# Side-chain replacements in a minibinder against a YbjN domain-containing protein

The target was a YbjN domain-containing protein from the Erythrobacter/Porphyrobacter group.

Target sequence: MKHLGVFGALAAPLALSLGGPAAAQDTAPLGTFSRADLLTALDAIEASHDELADSRSINVTFATGLYANALLLACTDDDLEAECLGTSLLATFNREGRTEAEVAEAINAYNYRENFGRAYIDPEGTISVRLYIIADGGISRENYRRQIELWESSLNDFFDYLYGEEESEEEATGDEA

Starting binder: MDFSNLSKEEKIYLAALAEAAKEAGNASLIKRFLRMKGSKEKVKREIKKIKESVGKSATEQEIRDAAKQYVERRS

A model of the two together, with the target as the first chain:
């Protein structure tokens, strides 16, 4: 009991495991990602998630209103999502009247300024921002969560590069929903 | 963005969400939804969640209240 409240772990406590603290389970490194690992990380950053009936992708909605599709990859069994070594997040954006030059400038700004993903136009012309995280070599749940969180922050920056900053100033008629 | 794919009922829910987001200081929430690819289907899915929380015969006030709850969980 007395060791349950020790944060920062300065002491070398004798672990008296009565109903083991949840924090002990959170310290084991991941060698693969399960769907549960992904959903736990999303819950920790207060992102909601919707499973799509005809896909293994998970629709992730961040607190800012941006959303992405998450998919576990490099699995020994894709249908069961067994022992997946990768997590992919993909956000895609409407052009909204942006010119080719404006899109290219936003993509270049993202790729130059941000550290946690890549932006591109796919072969179908879709404006895309992607993150890929691997579990190889072991990854803590905290690191996994932080990578998603940092990418989401960078995604908000991409939104601004592409559409301009969110202010109460007028955009033409496109500000009405 | 063309909202012709939304039913009259779905437009009522969307308006309630926009109002709730504005009242909560999160006016950009709906704007961000609408600028991402797949936004038509995303809006329908989010409306469906709210509709499920209030039931099929919800009054306009019940819809507004549920929209406020939805936004508050995201604020």
């Amino acid at each position: 009991m007395k060791h349950l409240g020790v944060f920062g772990a300065l002491a070398a406590p004798l672990a008296l495991s009565l109903g083991g603290p949840a924090a002990a389970q959170d310290t084991a490194p991941l060698g693969t990602f399960s769907r549960a690992d992904l959903l736990t990380a999303l819950d920790a950053i207060e992102a909601s998630h919707d499973e799509l009936a005809d896909s293994r992708s998970i629709n992730v909605t961040f607190a800012t209103g941006l959303y992405a599709n998450a998919l576990l990859l490099a699995c020994t069994d894709d249908d069961l999502e067994a022992e997946c070594l990768g997590t992919s997040l993909l956000a895609t954006f409407n052009r909204e009247g942006r010119t080719e030059a404006e899109v290219a400038e936003a993509i270049n700004a993202y790729n130059y300024r941000e550290n946690f993903g890549r932006a591109y136009i796919d072969p179908e012309g879709t404006i895309s921002v992607r993150l890929y995280i691997i579990a190889d070599g072991g990854i803590s749940r905290e690191n996994y969560r932080r990578q998603i969180e940092l990418w989401e922050s960078s995604l908000n920056d991409f939104f601004d590069y592409l559409y301009g900053e969110e202010e109460s100033e007028e955009e033409a008629t496109g500000d009405e929903a | 963005m063309d909202f012709s794919n939304l039913s009259k009922e779905e437009k009522i829910y969307l308006a309630a969400l926009a109002e709730a987001a504005k009242e909560a200081g999160n006016a950009s929430l709906i704007k961000r939804f609408l600028r991402m690819k797949g936004s038509k289907e995303k809006v329908k899915r989010e409306i469906k969640k709210i509709k499920e929380s209030v039931g099929k015969s919800a009054t306009e006030q019940e819809i507004r209240d549920a929209a406020k709850q939805y936004v508050e969980r995201r604020s």

Every structure and binding outcome here came from computation, and none was measured.

## L29S + R35I + K37T

In the starting binder, L29 grazed the target's A63 to G65. R35 lay against the target's F159 and Y163 and formed a salt bridge with E96, while K37 bonded to the target's T92 and T126. Replacing all three was predicted to weaken binding greatly. No reliable pose emerged, and no single replacement could be blamed.

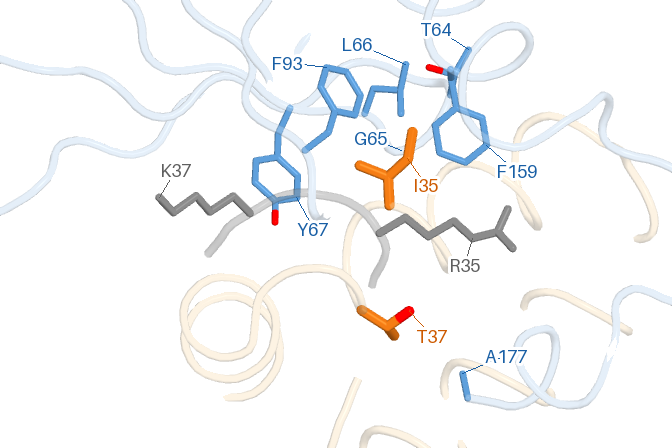
R35I and K37T, overlaid on the earlier pose near target Y67, F93 and F159, with old side chains gray, new ones orange and target residues blue. In every panel, a dashed line is a polar contact in that particular model; the description keeps to bonds found in a majority of the models.

## K31R + K37Y + R74N

Binder K31 had no steady contact, loop residue K37 rested on the target's T92, F93 and T126, and R74 brushed the target's S48 and A63. If tested, this variant would be expected to fall far behind the working design, still the starting sequence. Its placement was uncertain, so contacts offered no explanation.

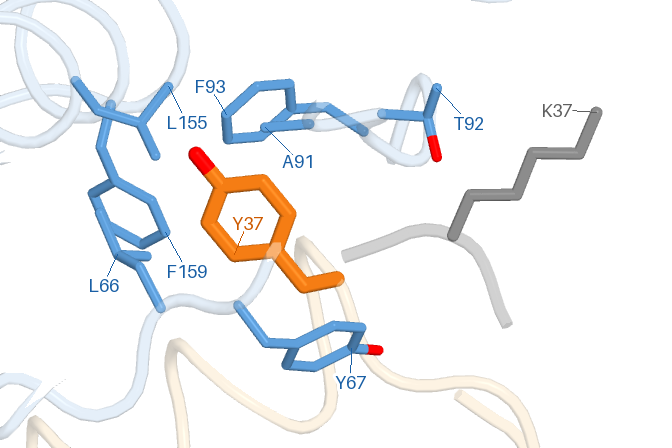
K37Y, overlaid on the earlier pose near target A91, T92 and F93.

## N26G

This replacement removed a binder loop side chain that only skimmed the target's A63. The predicted hold was neither tighter nor looser, and the variant was set aside. Glycine made no steady contact, suggesting that the asparagine had contributed little.

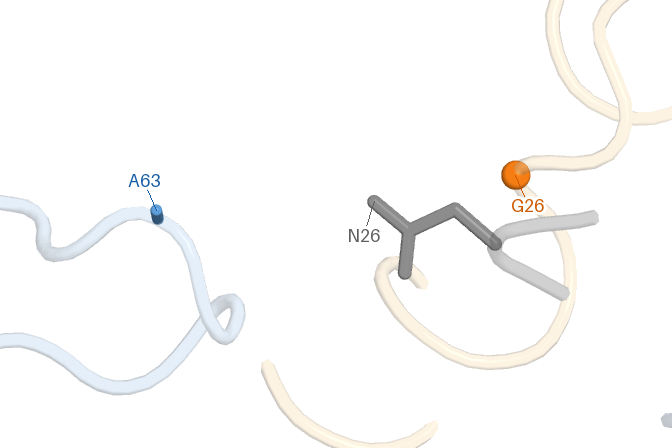
N26G beside target A63.

## R74F

Near the binder's C-terminus, R74 made only glancing contact with the target's S48 and A63. The model's estimate was that phenylalanine strengthened binding greatly.

The ring settled against the target's T61, A63 and G65. On either side, binder R73 gained a hydrogen bond to target S48, and binder S75 a backbone bond to target A63, although binder R32 and K37 lost some contacts. A flat, nonpolar ring probably covered these small residues better than a flexible, charged arginine, anchoring the tail. R74F entered the working design.

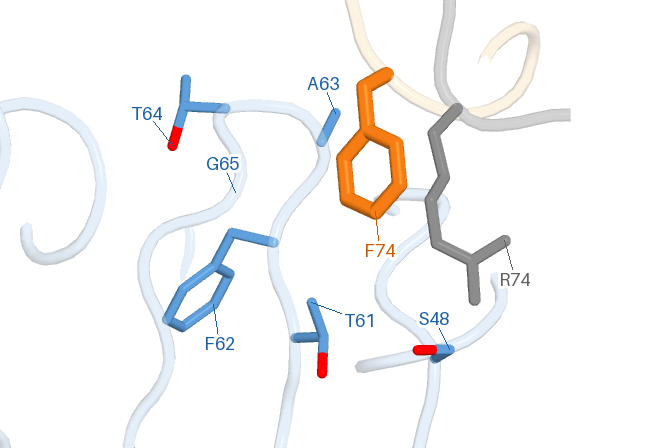
R74F with target T61, A63 and G65.

## K31R + R45K + F74L

Binder K31 grazed the target's E166 and E171, R45 in helix 3 leaned on target D50, and F74 covered the patch around target A63. What these replacements produced was much weaker predicted binding.

The pose shifted. Binder R31 reached target F159 and formed a salt bridge with E166, but K45 had no steady partner and L74 scarcely reached target A63. Losing the ring plausibly mattered, though it was not tested alone.

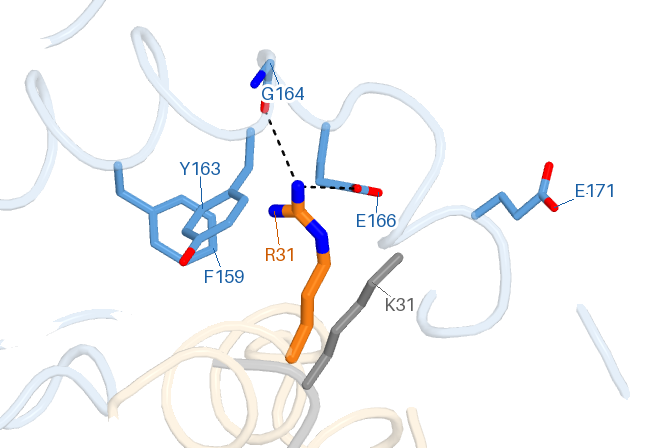
K31R with target F159, Y163 and E166.

## R32K + R35Y + K42H

In binder helix 2, R32 touched the target's T64, L66 and F159, and R35 formed salt bridges with target E96 and E166. In helix 3, K42 hydrogen-bonded to target N59 and T61. The combination appeared beneficial to predicted binding.

Binder K32 kept its bond to the target's T64 backbone and added one to N156. Y35 gave up the salt bridges but stayed against target E96, F159 and Y163, where an aromatic ring may suit its aromatic neighbours. H42 lost the hydrogen bonds yet still lay against target T61 and Y67. Credit could not be divided, and all three joined R74F in the working design.

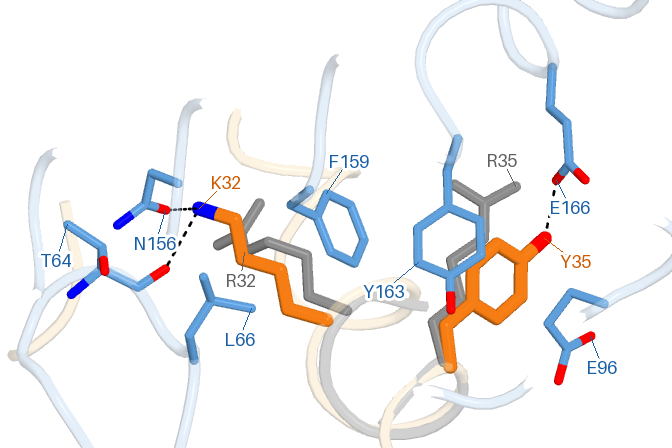
R35Y and R32K with target L66, E96, N156, F159 and Y163.

## S28K + K31R + K37G

Binder S28 had no steady partner, K31 now touched target F159 and paired with E166, and K37 bonded to the target's T92 backbone and T126. This variant was predicted to bind far more weakly. No dependable pose remained. Glycine may have loosened the binder's loop, but this variant could not isolate that effect.

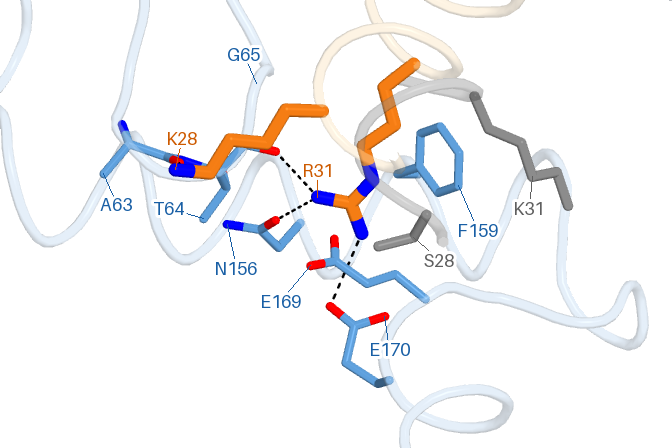
K31R and S28K with target T64, N156 and F159.

## K31R + F33M + G38N

Besides K31, this variant replaced binder F33, which lay over target G65 and bonded through its backbone to Y67, and G38, which brushed target Y67. In a test, it would be expected to trail the working design.

Binder R31 added bonds to the target backbone at Y163 and G164 but approached the like-charged target R98. M33 lost the G65 contact, and N38 gained nothing. Repulsion or the missing ring may have outweighed the new bonds.

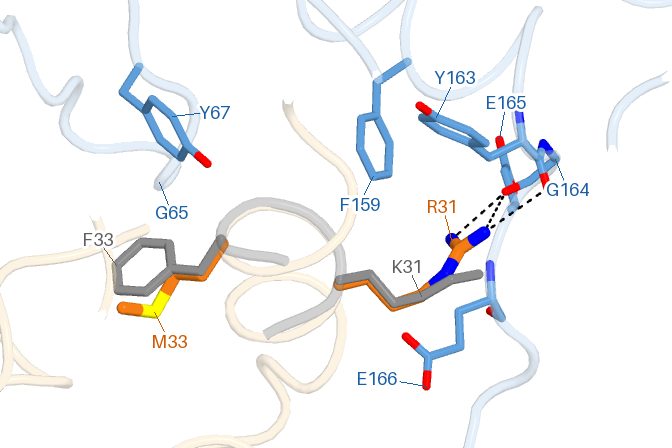
K31R and F33M with target G65, Y67, Y163 and E166.

## L29H + E46D + F74Y

Binder L29 skimmed target T64 and G65, E46 sat near the like-charged target D50, and F74 covered target T61, A63 and G65. With these replacements, the modelled hold was far looser. The complex could not be placed reliably, leaving open whether tyrosine's extra hydroxyl was tolerated.

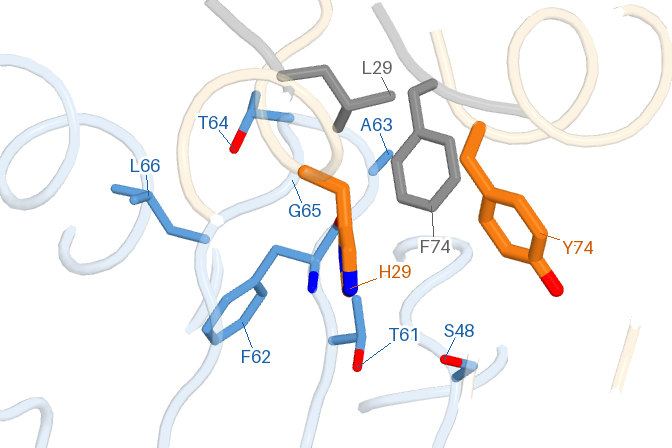
F74Y and L29H, overlaid on the earlier pose near target T61, A63 and G65.

## M36S

M36, in the binder loop after helix 2, nestled among the target's L66, Y67, A91 and F93. The prediction was that serine weakened binding greatly.

Serine still bonded to target Y67 and N94 but lost L66, A91 and F93, and the pose shifted. This largely hydrophobic pocket probably needed a long, nonpolar side chain, for which hydrogen bonds were no substitute.

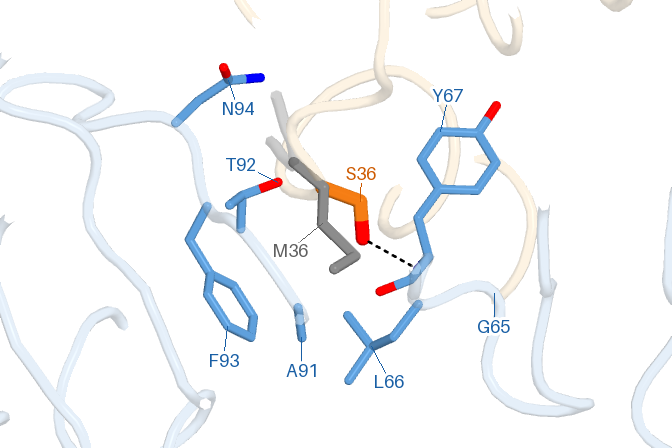
M36S with target L66, Y67, A91 and F93.

## K37V

Binder K37 rested on target T92, paired with its backbone and hydrogen-bonded to target T126. What valine produced was essentially unaltered predicted binding, so lysine stayed.

Valine kept both T92 contacts and touched target F93, while the T126 bond disappeared. The positive charge and that bond therefore seemed dispensable.

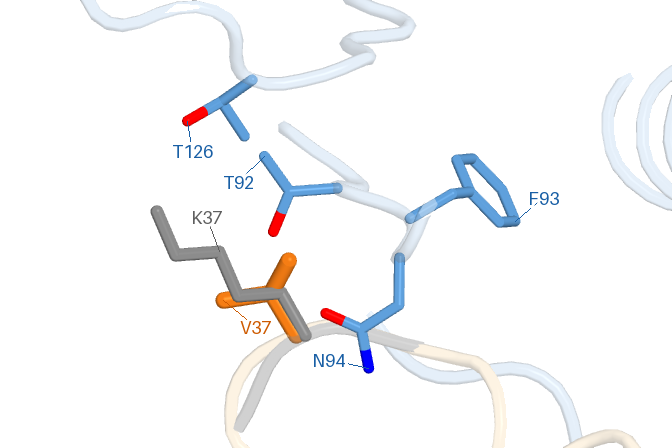
K37V with target T92, F93 and T126.

## K37G

Here the same lysine, lying against target T92, lost its side chain entirely. This appeared strongly detrimental to predicted binding, and no credible pose was found.

Given that valine was tolerated, the position probably needed some side chain to contact the target's strand and restrain the binder's backbone. This replacement alone could also account for the result of S28K + K31R + K37G.

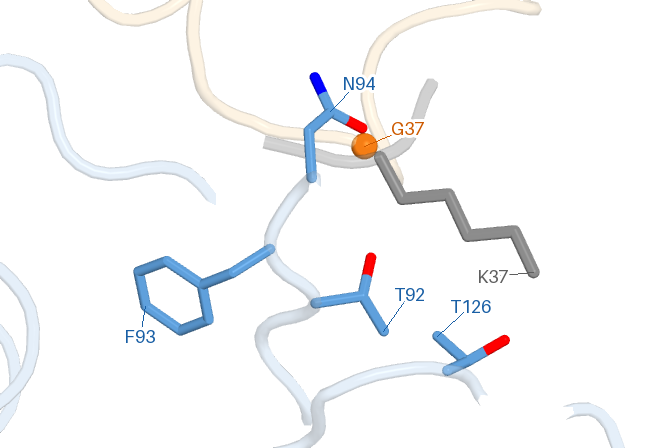
K37G with target T92, F93 and T126.

## F33E + S39V + R45K

Binder F33 covered target G65, S39 brushed target Y67 and N94, and R45 touched target D50 and hydrogen-bonded to N59. The computation predicted a large loss of binding and gave no trustworthy pose. Exchanging a ring for a charge at the interface may have been costly, but the cause remained unresolved.

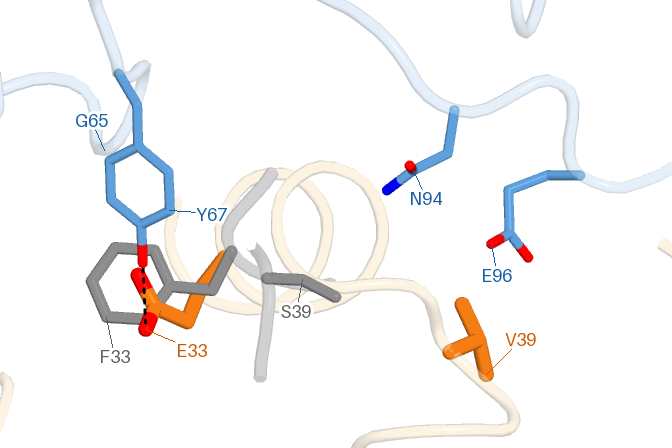
F33E and S39V with target G65, Y67 and N94.

## M1T

The binder's first residue only grazed the target's N94 and E96. If tested, M1T would be expected to come out level with the working design, which kept its methionine. Threonine made the same faint contacts, consistent with a peripheral position.

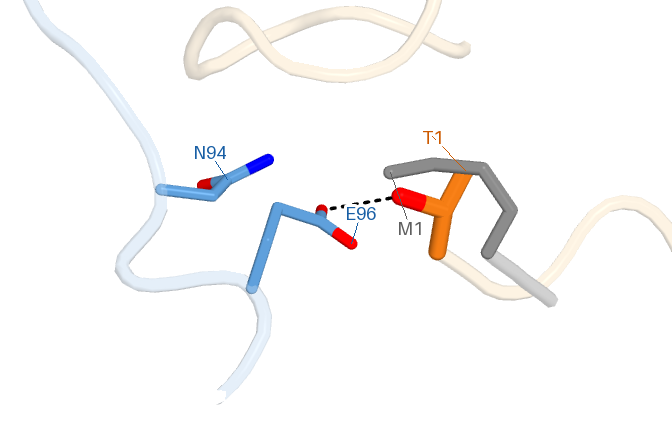
M1T with target N94 and E96.

## L29I + M36E + K49A

Binder L29 lay at the edge of target T64 and G65, M36 filled the pocket beside target F93, and K49 formed a salt bridge with target D50. The predicted hold became much looser, with no well-defined pose. Burying glutamate would be unfavorable in the pocket that serine had failed to fill, though the lost salt bridge might also have contributed.

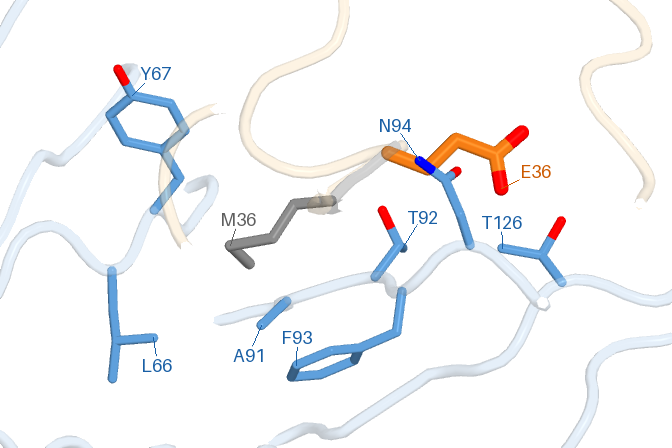
M36E with target L66, Y67, A91 and F93.

## L34A + Y35S + R45Q

Binder L34 skimmed target N94 and E96, Y35 lay against target E96, F159 and Y163, and R45 contacted target D50 and N59. The model estimated that this combination weakened binding greatly.

Binder S35 kept its backbone bonds but lost target E96 and F159. A34 gained a backbone bond to target N94, and Q45 bonded to target D50 but left N59. Reduced bulk at position 35 was a plausible cause, though not an isolated one.

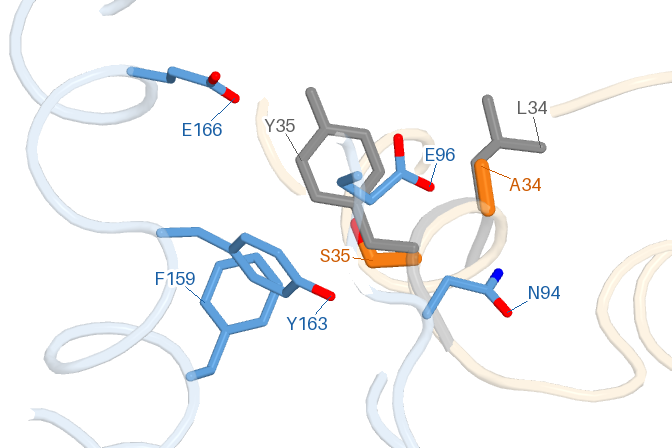
Y35S and L34A with target N94, E96, F159 and Y163.

## K31R + S39Q + R73L

Binder K31 paired with target E166, S39 lightly touched target Y67 and N94, and R73 hydrogen-bonded to target S48. These replacements produced far weaker predicted binding and no convincing pose. Leucine's side chain could not make the S48 bond, but the contacts did not establish a cause.

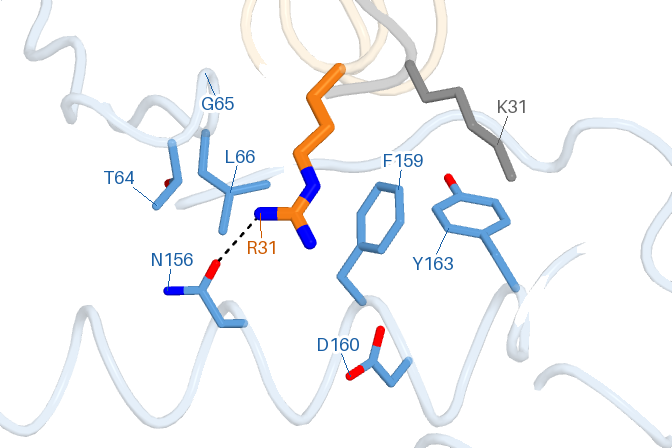
K31R with target N156, F159 and Y163.

## The resulting design

The best design carried R32K + R35Y + K42H + R74F. It had a confidently modelled interface and was predicted to bind far better than the start.

Final binder: MDFSNLSKEEKIYLAALAEAAKEAGNASLIKKFLYMKGSKEHVKREIKKIKESVGKSATEQEIRDAAKQYVERFS

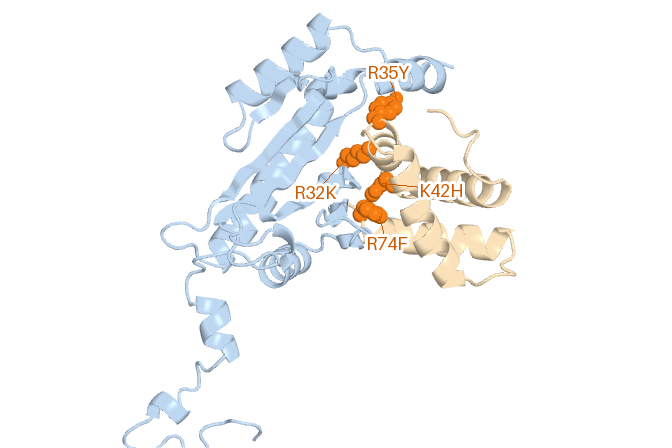
The final complex, with the target pale blue, the binder pale orange and side chains that differ from the start as orange spheres.

## What this target wants from a binder

The predictions favored two nonpolar anchors, each supported by a single replacement: binder M36 in the pocket of target L66, Y67, A91 and F93, and binder F74 over target T61, A63 and G65. Binder position 37 needed a side chain, with lysine or valine preserving the backbone pairing to target T92.

They also favored binder K32 near target N156, Y35 against target F159 and Y163, and H42 against target T61 and Y67, though only as a group. Around these, binder F33 covered target G65, K31 met target E166, R45 and K49 faced target D50, and R73 bonded to target S48. Binder positions 1 and 26 each tolerated a replacement.

The clearest things to avoid were serine at binder position 36 and glycine at 37. Acidic residues at 33 or 36, serine at 35, leucine or tyrosine at 74, and arginine at 31 occurred only in combinations predicted to bind more weakly, so their individual costs remained uncertain.